A phenylalanine projects from a helix of the target, a STAS/SEC14 domain-containing protein from Cytophagales, and two helices of a 64-residue minibinder gather around it. Every structure and every effect on binding described here comes from computation, not experiment.

Target sequence: MKKFTLHADKYLEAIYDERLNLVELYWKEATKEMTEAEYRMIVTDIVDLMNRKYQEGVWSSPNWLLDNRDFRFVMSPKLQEWQAKYVFTKTTKTVTQKCAVVMSADFITQFTIEQTFEEHQFTHFRTKYFTDLQQANEWLQE

Starting binder: SEREELREELEEIIEEAKENGFEDEAEEFSEAFEELFDIYGNDGGIDFIYKFLEYIAKKLEELK

Here is the predicted structure of the unmutated complex.
Amino acid sequence: MKKFTLHADKYLEAIYDERLNLVELYWKEATKEMTEAEYRMIVTDIVDLMNRKYQEGVWSSPNWLLDNRDFRFVMSPKLQEWQAKYVFTKTTKTVTQKCAVVMSADFITQFTIEQTFEEHQFTHFRTKYFTDLQQANEWLQE
Amino acid sequence: SEREELREELEEIIEEAKENGFEDEAEEFSEAFEELFDIYGNDGGIDFIYKFLEYIAKKLEELK
């Protein structure tokens, strides 16, 4: 079984691991300079691709690993609302999915991430926060 | 004013943190508040700043 590159640029390396049925997002420090338009485009492309593959029956409904350790983009309240609605609409399935978030080292960035999950109640995701990538991966395989 | 009220709430959280021995955290909270307030401390962003204050108050309670 193979890993597929979903996206790769200066902001993000996104991989689908078919063996684990896991989408892995490795955000990079360059996100400090990322615009909201760039963020929206990246998230849209990944979510739309995963949803299309699911509808075609090619890929299953995945778990998610968000490696935010180097993530430095601060999400405005309006962008948080957009992301929650867009991701929720495109990823809602009958099967509960795990979402492991490895926390950003930037305090404000991490605040905005937590606000997005708490304010918008992603009921199809069981979300946990970790300080360590290995612990996140271990939880995802339980 | 709402801006003055927000700063007063911050100061209360900061003082409580210091009183409990969390001076490093108090400095981090203050620095983050000023950065966020500079961007969102206008009429359109005030609610977001209140949510941030709520967040750091919760973080302080978790430290205790």
């Amino acid at each position: 079984m193979k890993k597929f590159t979903l996206h790769a640029d200066k902001y993000l390396e996104a991989i689908y691991d078919e063996r684990l049925n896991l989408v892995e997002l490795y955000w990079k420090e360059a996100t400090k300079e990322m615009t909201e338009a760039e963020y929206r485009m990246i998230v849209t492309d990944i979510v739309d691709l995963m949803n299309r593959k699911y509808q075609e029956g090619v890929w299953s409904s995945p778990n998610w690993l968000l490696d935010n350790r180097d993530f430095r983009f601060v999400m405005s309240p309006k962008l948080q609302e957009w992301q929650a609605k867009y991701v929720f609409t495109k990823t809602t399935k009958t099967v509960t999915q795990k979402c492991a978030v490895v926390m950003s080292a930037d305090f404000i960035t991490q605040f905005t991430i937590e606000q997005t999950f708490e304010e918008h109640q992603f009921t199809h995701f069981r979300t946990k926060y970790f300080t360590d990538l290995q612990q996140a991966n271990e939880w995802l395989q339980e | 004013s709402e801006r003055e009220e927000l700063r007063e709430e911050l100061e209360e959280i900061i003082e409580e943190a210091k009183e409990n021995g969390f001076e490093d955290e108090a400095e981090e909270f203050s620095e983050a508040f000023e950065e966020l307030f500079d961007i969102y401390g206008n009429d359109g962003g005030i609610d977001f700043i209140y949510k941030f204050l709520e967040y750091i108050a919760k973080k302080l309670e978790e430290l205790k």

That phenylalanine, Phe107, forms a hydrophobic patch with the target's Ile108 and Phe111. Nearby lie its acidic Glu114, Glu118 and Glu119, and a stretch from Val74 to Gln80. All changes are made in the binder, each time on the running best, and every residue numbered above 64 belongs to the target.

How does the starting binder fare with phenylalanine in place of Leu36, leucine in place of Tyr55 and glycine in place of Ile56?

Result: It becomes a far poorer predicted binder and cannot be placed reliably on the target. All three original side chains touch the hydrophobic patch, and Tyr55 also hydrogen-bonds to Glu114. Leucine cannot make that bond and glycine may loosen the helix, but the blame cannot be divided.

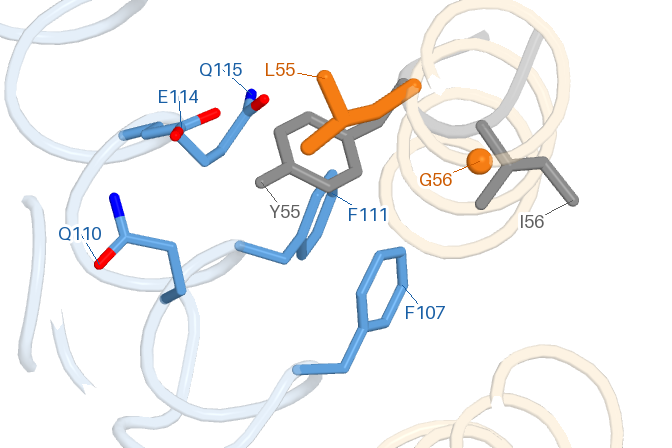
Leucine at 55 and glycine at 56 near target Phe107, Phe111 and Glu114, with old side chains gray, new ones orange and target residues blue. Each close-up shows one of several predicted models, with close polar atoms joined by dashes; the text follows the consensus of the predictions, so the two can differ.

What does arginine in place of Phe29 do?

Result: The modelled interface improves, and this mutant becomes the running best. Arginine rests against the target's Phe107, as phenylalanine did. Elsewhere, binder Phe48 gains contact with Gln115, Phe52 with Ile108 and Lys59 with Phe107, while Glu28 leaves Phe107. The benefit may come from a small resettling of the whole binder.

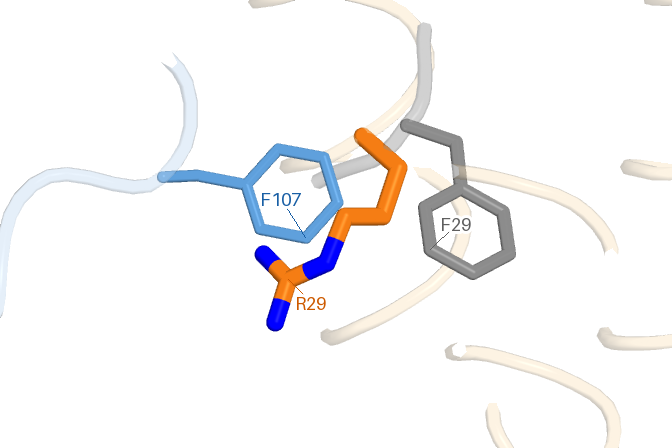
Arginine in place of Phe29, beside target Phe107.

What about leucine in place of Phe52?

Result: This mutant is expected to be a weaker binder. Phe52 spans the target's Phe107, Ile108 and Phe111, whereas leucine reaches only Phe111. It is hydrophobic too, but apparently too small to cover the patch.

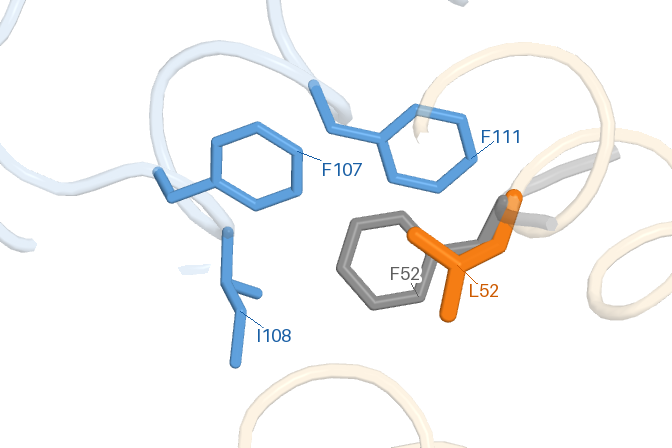
Leucine in place of Phe52, with target Phe107, Ile108 and Phe111.

What follows from glycine in place of Arg29, aspartate in place of Ala32, methionine in place of Ile39 and phenylalanine in place of Tyr40?

Result: The modelled interface deteriorates. Met39 newly reaches the target's Val74 and Ile108, and Phe40 adds Val74. However, Gly29 gives up Phe107, and Asp32 brings a negative charge against Phe107 and Ile108, which may outweigh the added packing.

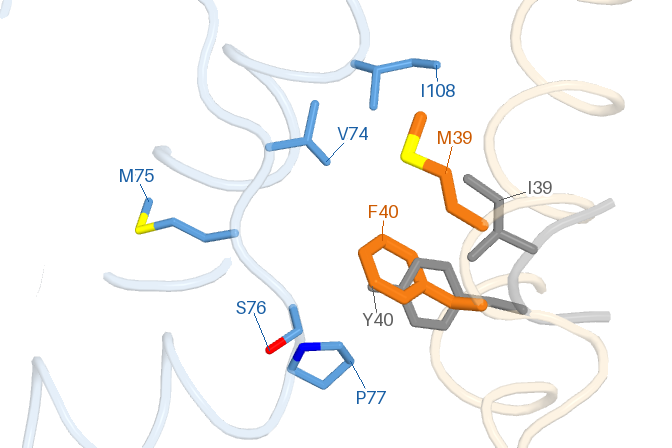
Phenylalanine at 40 and methionine at 39, near target Val74, Pro77 and Ile108.

What happens with methionine in place of Tyr40, serine in place of Tyr55, valine in place of Ile56 and tyrosine in place of Lys58?

Result: A much weaker binder is expected, and its position on the target is uncertain. Tyr55 and Ile56 both lie against Phe107 in the running best, so shrinking them together plausibly removes important packing.

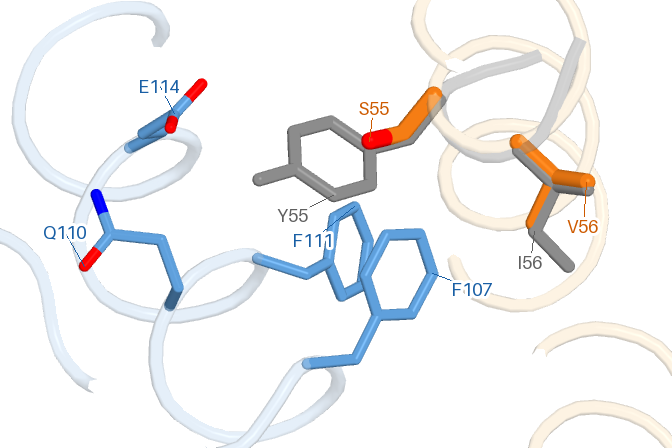
Serine at 55 and valine at 56, overlaid on the earlier pose beside target Phe107, Phe111 and Glu114.

How about glutamine in place of Arg29, leucine in place of both Glu35 and Phe48, and valine in place of Tyr55?

Result: The modelled interface deteriorates sharply, leaving no dependable bound arrangement. The rings of Phe48 and Tyr55 both meet the target's Phe111, and smaller aliphatic groups may fail to fill their space, though no change is isolated.

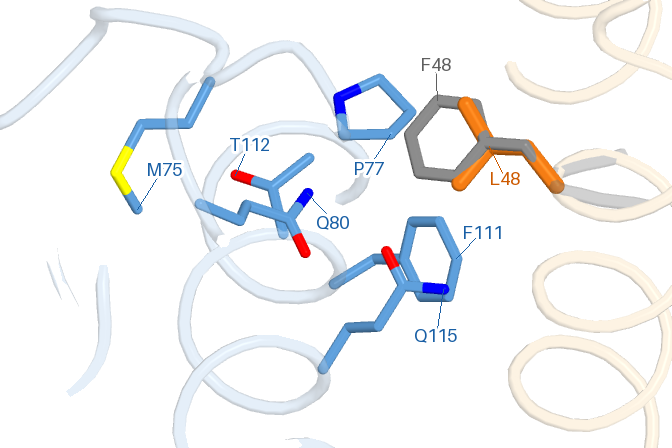
Leucine in place of Phe48, overlaid on the earlier pose near target Pro77, Phe111 and Gln115.

What does phenylalanine in place of Tyr40 do alone?

Result: Predicted binding is essentially unchanged, and the running best keeps tyrosine. The ring still meets the target's Ser76 and Pro77 and adds Val74, so the hydroxyl seems dispensable.

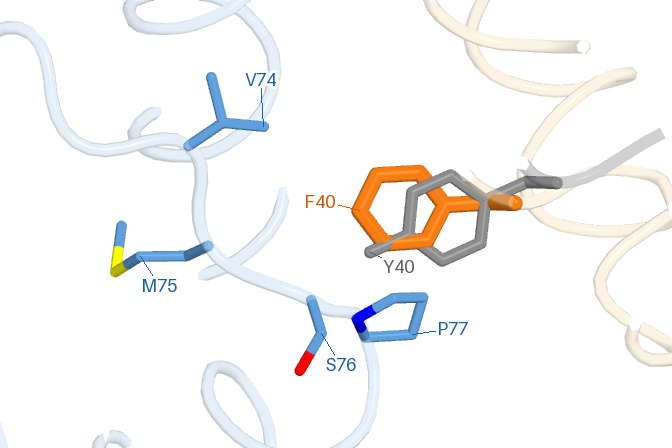
Phenylalanine in place of Tyr40, beside target Val74, Ser76 and Pro77.

What comes of leucine in place of Arg29, aspartate in place of Ala32, phenylalanine in place of Leu36 and arginine in place of Lys58?

Result: This is a far poorer predicted binder. Leu29 and Phe36 keep their predecessors' target partners, and Arg58 turns a glancing contact with Glu118 into a salt bridge, so the contacts explain little. One suspect is Asp32, which trades alanine's contact with Ile108 for Phe107, where a carboxylate may shed water without finding a polar partner.

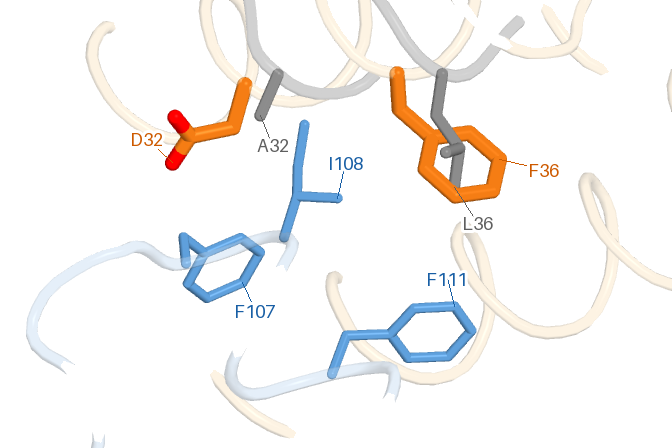
Phenylalanine at 36 and aspartate at 32, with target Phe107, Ile108 and Phe111.

How does the binder respond to histidine in place of Leu36, arginine in place of Lys51, valine in place of Phe52 and leucine in place of Tyr55?

Result: It is expected to be a far weaker binder, and no trustworthy complex emerges. Two rings covering the target's hydrophobic patch disappear, and a more polar group replaces the leucine against Ile108 and Phe111. Any of these could contribute.

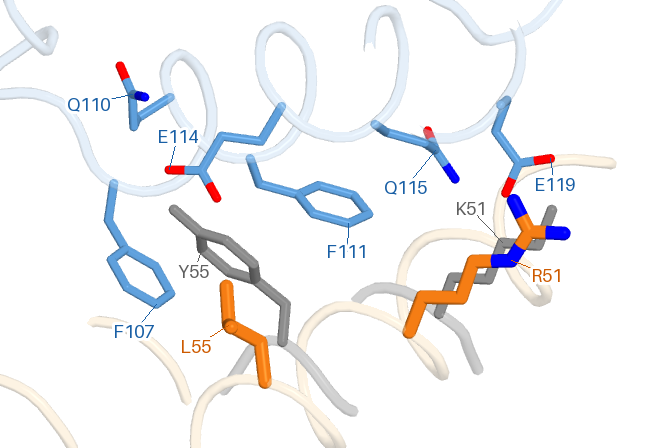
Arginine at 51 and leucine at 55, overlaid on the earlier pose near target Phe111, Glu114 and Glu119.

What about methionine in place of Arg29, aspartate in place of Glu35, isoleucine in place of Tyr55 and arginine in place of Lys59?

Result: The modelled interface deteriorates greatly, and the new contacts cannot be read with confidence. In the running best, Tyr55 and Lys59 both engage the target's Glu114. Arginine keeps the positive charge, but isoleucine offers neither ring nor hydroxyl, making it the likelier problem of the two.

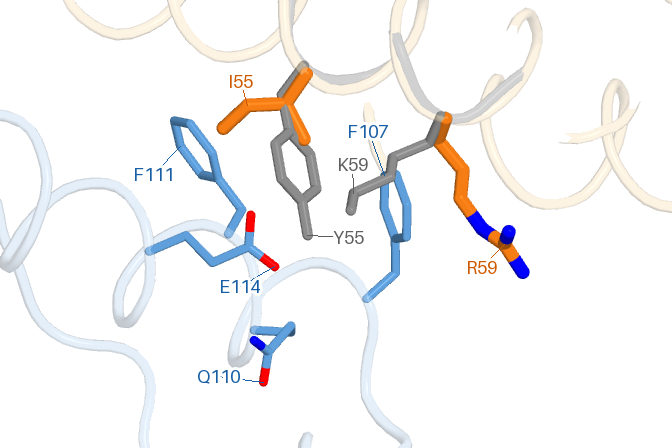
Isoleucine at 55 and arginine at 59, overlaid on the earlier pose beside target Phe107 and Glu114.

What happens with lysine in place of Arg29 and leucine in place of both Glu35 and Tyr40?

Result: The mutant is a poorer predicted binder. Lys29 still meets the target's Phe107 and Leu35 its Ile108, but Leu40 holds only Ser76 and loses Pro77. Its shorter reach may account for part of the decline.

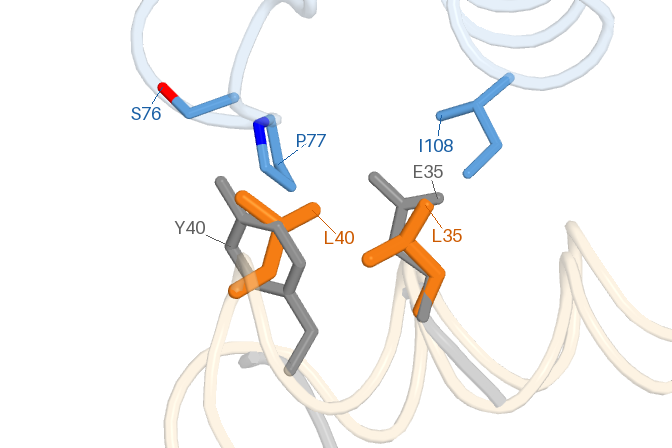
Leucines at 40 and 35, with target Ser76, Pro77 and Ile108.

What is the effect of phenylalanine in place of both Ala32 and Tyr55, with isoleucine in place of both Phe48 and Phe52?

Result: A far weaker binder is predicted, with no convincing placement. Two rings that met the target's Phe111 are gone, as is the hydroxyl that bonded to Glu114, and extra bulk at 32 might crowd Ile108.

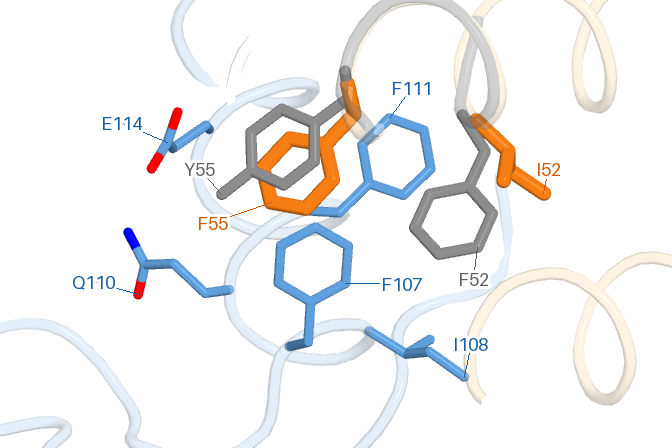
Phenylalanine at 55 and isoleucine at 52, overlaid on the earlier pose near target Phe107, Phe111 and Glu114.

What follows from leucine in place of Ile39, phenylalanine in place of Tyr40 and asparagine in place of Gly45?

Result: This is a better predicted binder, and all three changes enter the running best. Positions 39 and 45 had no steady partners, but now Leu39 grazes the target's Val74 and Asn45, in a binder loop, brushes Pro77. Phe40 adds Val74, and Lys51 gains Gln115. Since Phe40 alone made little difference, the gain probably involves its companions.

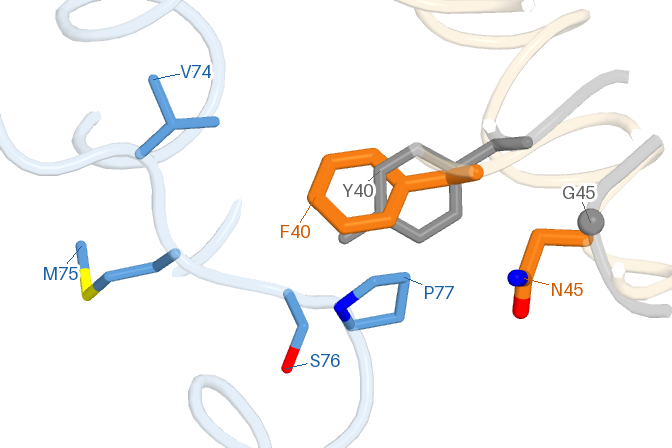
Phenylalanine at 40 and asparagine at 45, near target Val74, Ser76 and Pro77.

How about tyrosine in place of Lys51, tryptophan in place of Phe52 and asparagine in place of Lys59?

Result: The modelled interface deteriorates severely, and the binder's position becomes unclear. Neutral residues cannot replace the salt bridges from Lys51 to the target's Glu119 and from Lys59 to Glu114, and tryptophan may fit the patch badly.

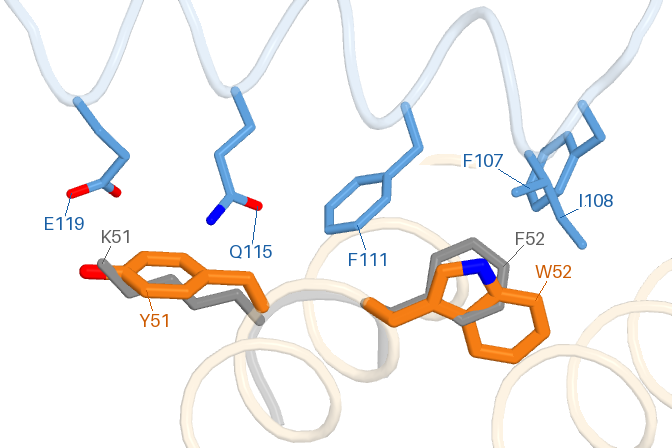
Tyrosine at 51 and tryptophan at 52, overlaid on the earlier pose near target Phe107, Phe111 and Glu119.

What does tryptophan in place of Phe52 do alone?

Result: It suffices to make a far poorer predicted binder. Tryptophan touches the same three patch residues, but binder Leu36 loses Ile108, hinting that the larger ring pushes the surfaces apart. With leucine also falling short, this position seems suited to phenylalanine's size.

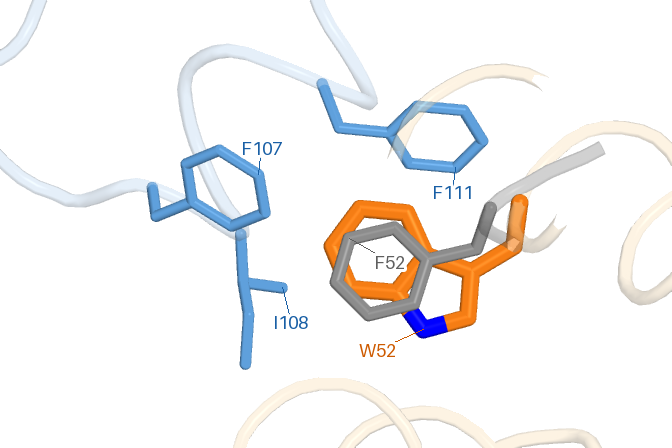
Tryptophan in place of Phe52, with target Phe107, Ile108 and Phe111.

What comes of asparagine in place of Ala32, phenylalanine in place of Leu36, tyrosine in place of Phe48 and arginine in place of Lys58?

Result: The mutant is expected to be a stronger binder and becomes the running best. Tyr48 keeps the ring's contacts with the target's Pro77 and Phe111 while adding hydrogen bonds to Gln80 and the Met75 backbone. Arg58 forms a salt bridge with Glu118, Asn32 shifts from Ile108 to Phe107, and Phe36 retains Ile108 and Phe111, although Phe40 loses Pro77. The hydrogen bonds are an attractive explanation, but are not tested separately. Phe36 and Arg58 also appeared in a far poorer mutant, so the accompanying changes evidently matter.

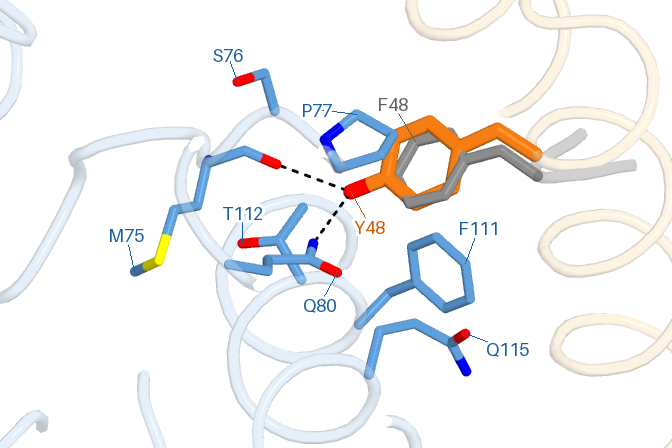
Tyrosine in place of Phe48, with target Met75, Pro77, Gln80 and Phe111.

What about arginine in place of Lys51?

Result: The modelled interface holds about level, and lysine stays. Both side chains touch the target's Phe111 and pair with Glu119. Arginine adds a hydrogen bond to Gln115, without evident benefit.

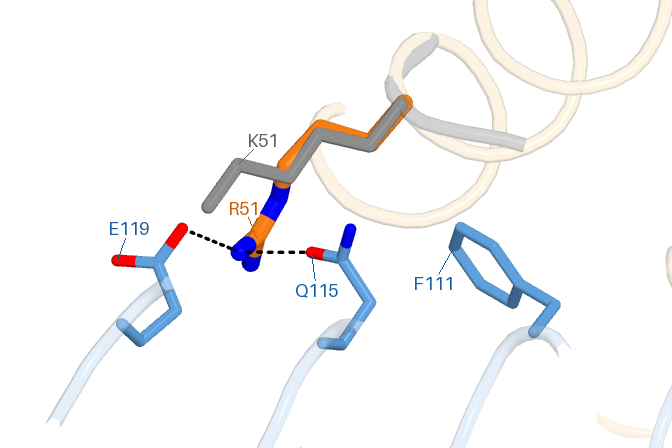
Arginine in place of Lys51, with target Phe111, Gln115 and Glu119.

The best design overall carries Arg29, Asn32, Phe36, Leu39, Phe40, Asn45, Tyr48 and Arg58. It is a far better predicted binder than the start, with a confidently modelled interface.

Final binder: SEREELREELEEIIEEAKENGFEDEAEERSENFEEFFDLFGNDGNIDYIYKFLEYIARKLEELK

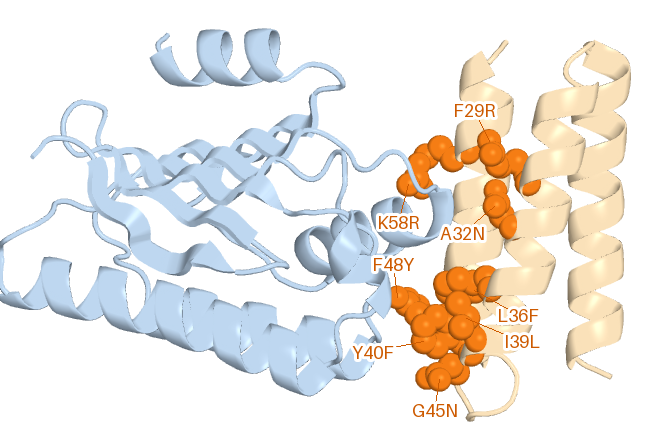
The final complex, with the target pale blue, the binder pale orange and side chains that differ from the start as orange spheres.

For this target, the predictions favor aromatic cover over Phe107, Ile108 and Phe111, bordered by polar partners. The clearest preference is phenylalanine at binder position 52, where both leucine and tryptophan do worse. Tyrosine at 55 combines packing with a bond to Glu114, and every mutant lacking it fares far worse, though it is never changed alone. Arginine outperforms phenylalanine at 29, either tyrosine or phenylalanine serves at 40, and either lysine or arginine at 51 pairs with Glu119. With less certainty, the predictions favor a hydrophobic residue at 36, tyrosine at 48 reaching Met75 and Gln80, and positive side chains at 58 and 59 near the target's glutamates. They discourage aspartate at 32 and trading the central rings for smaller side chains.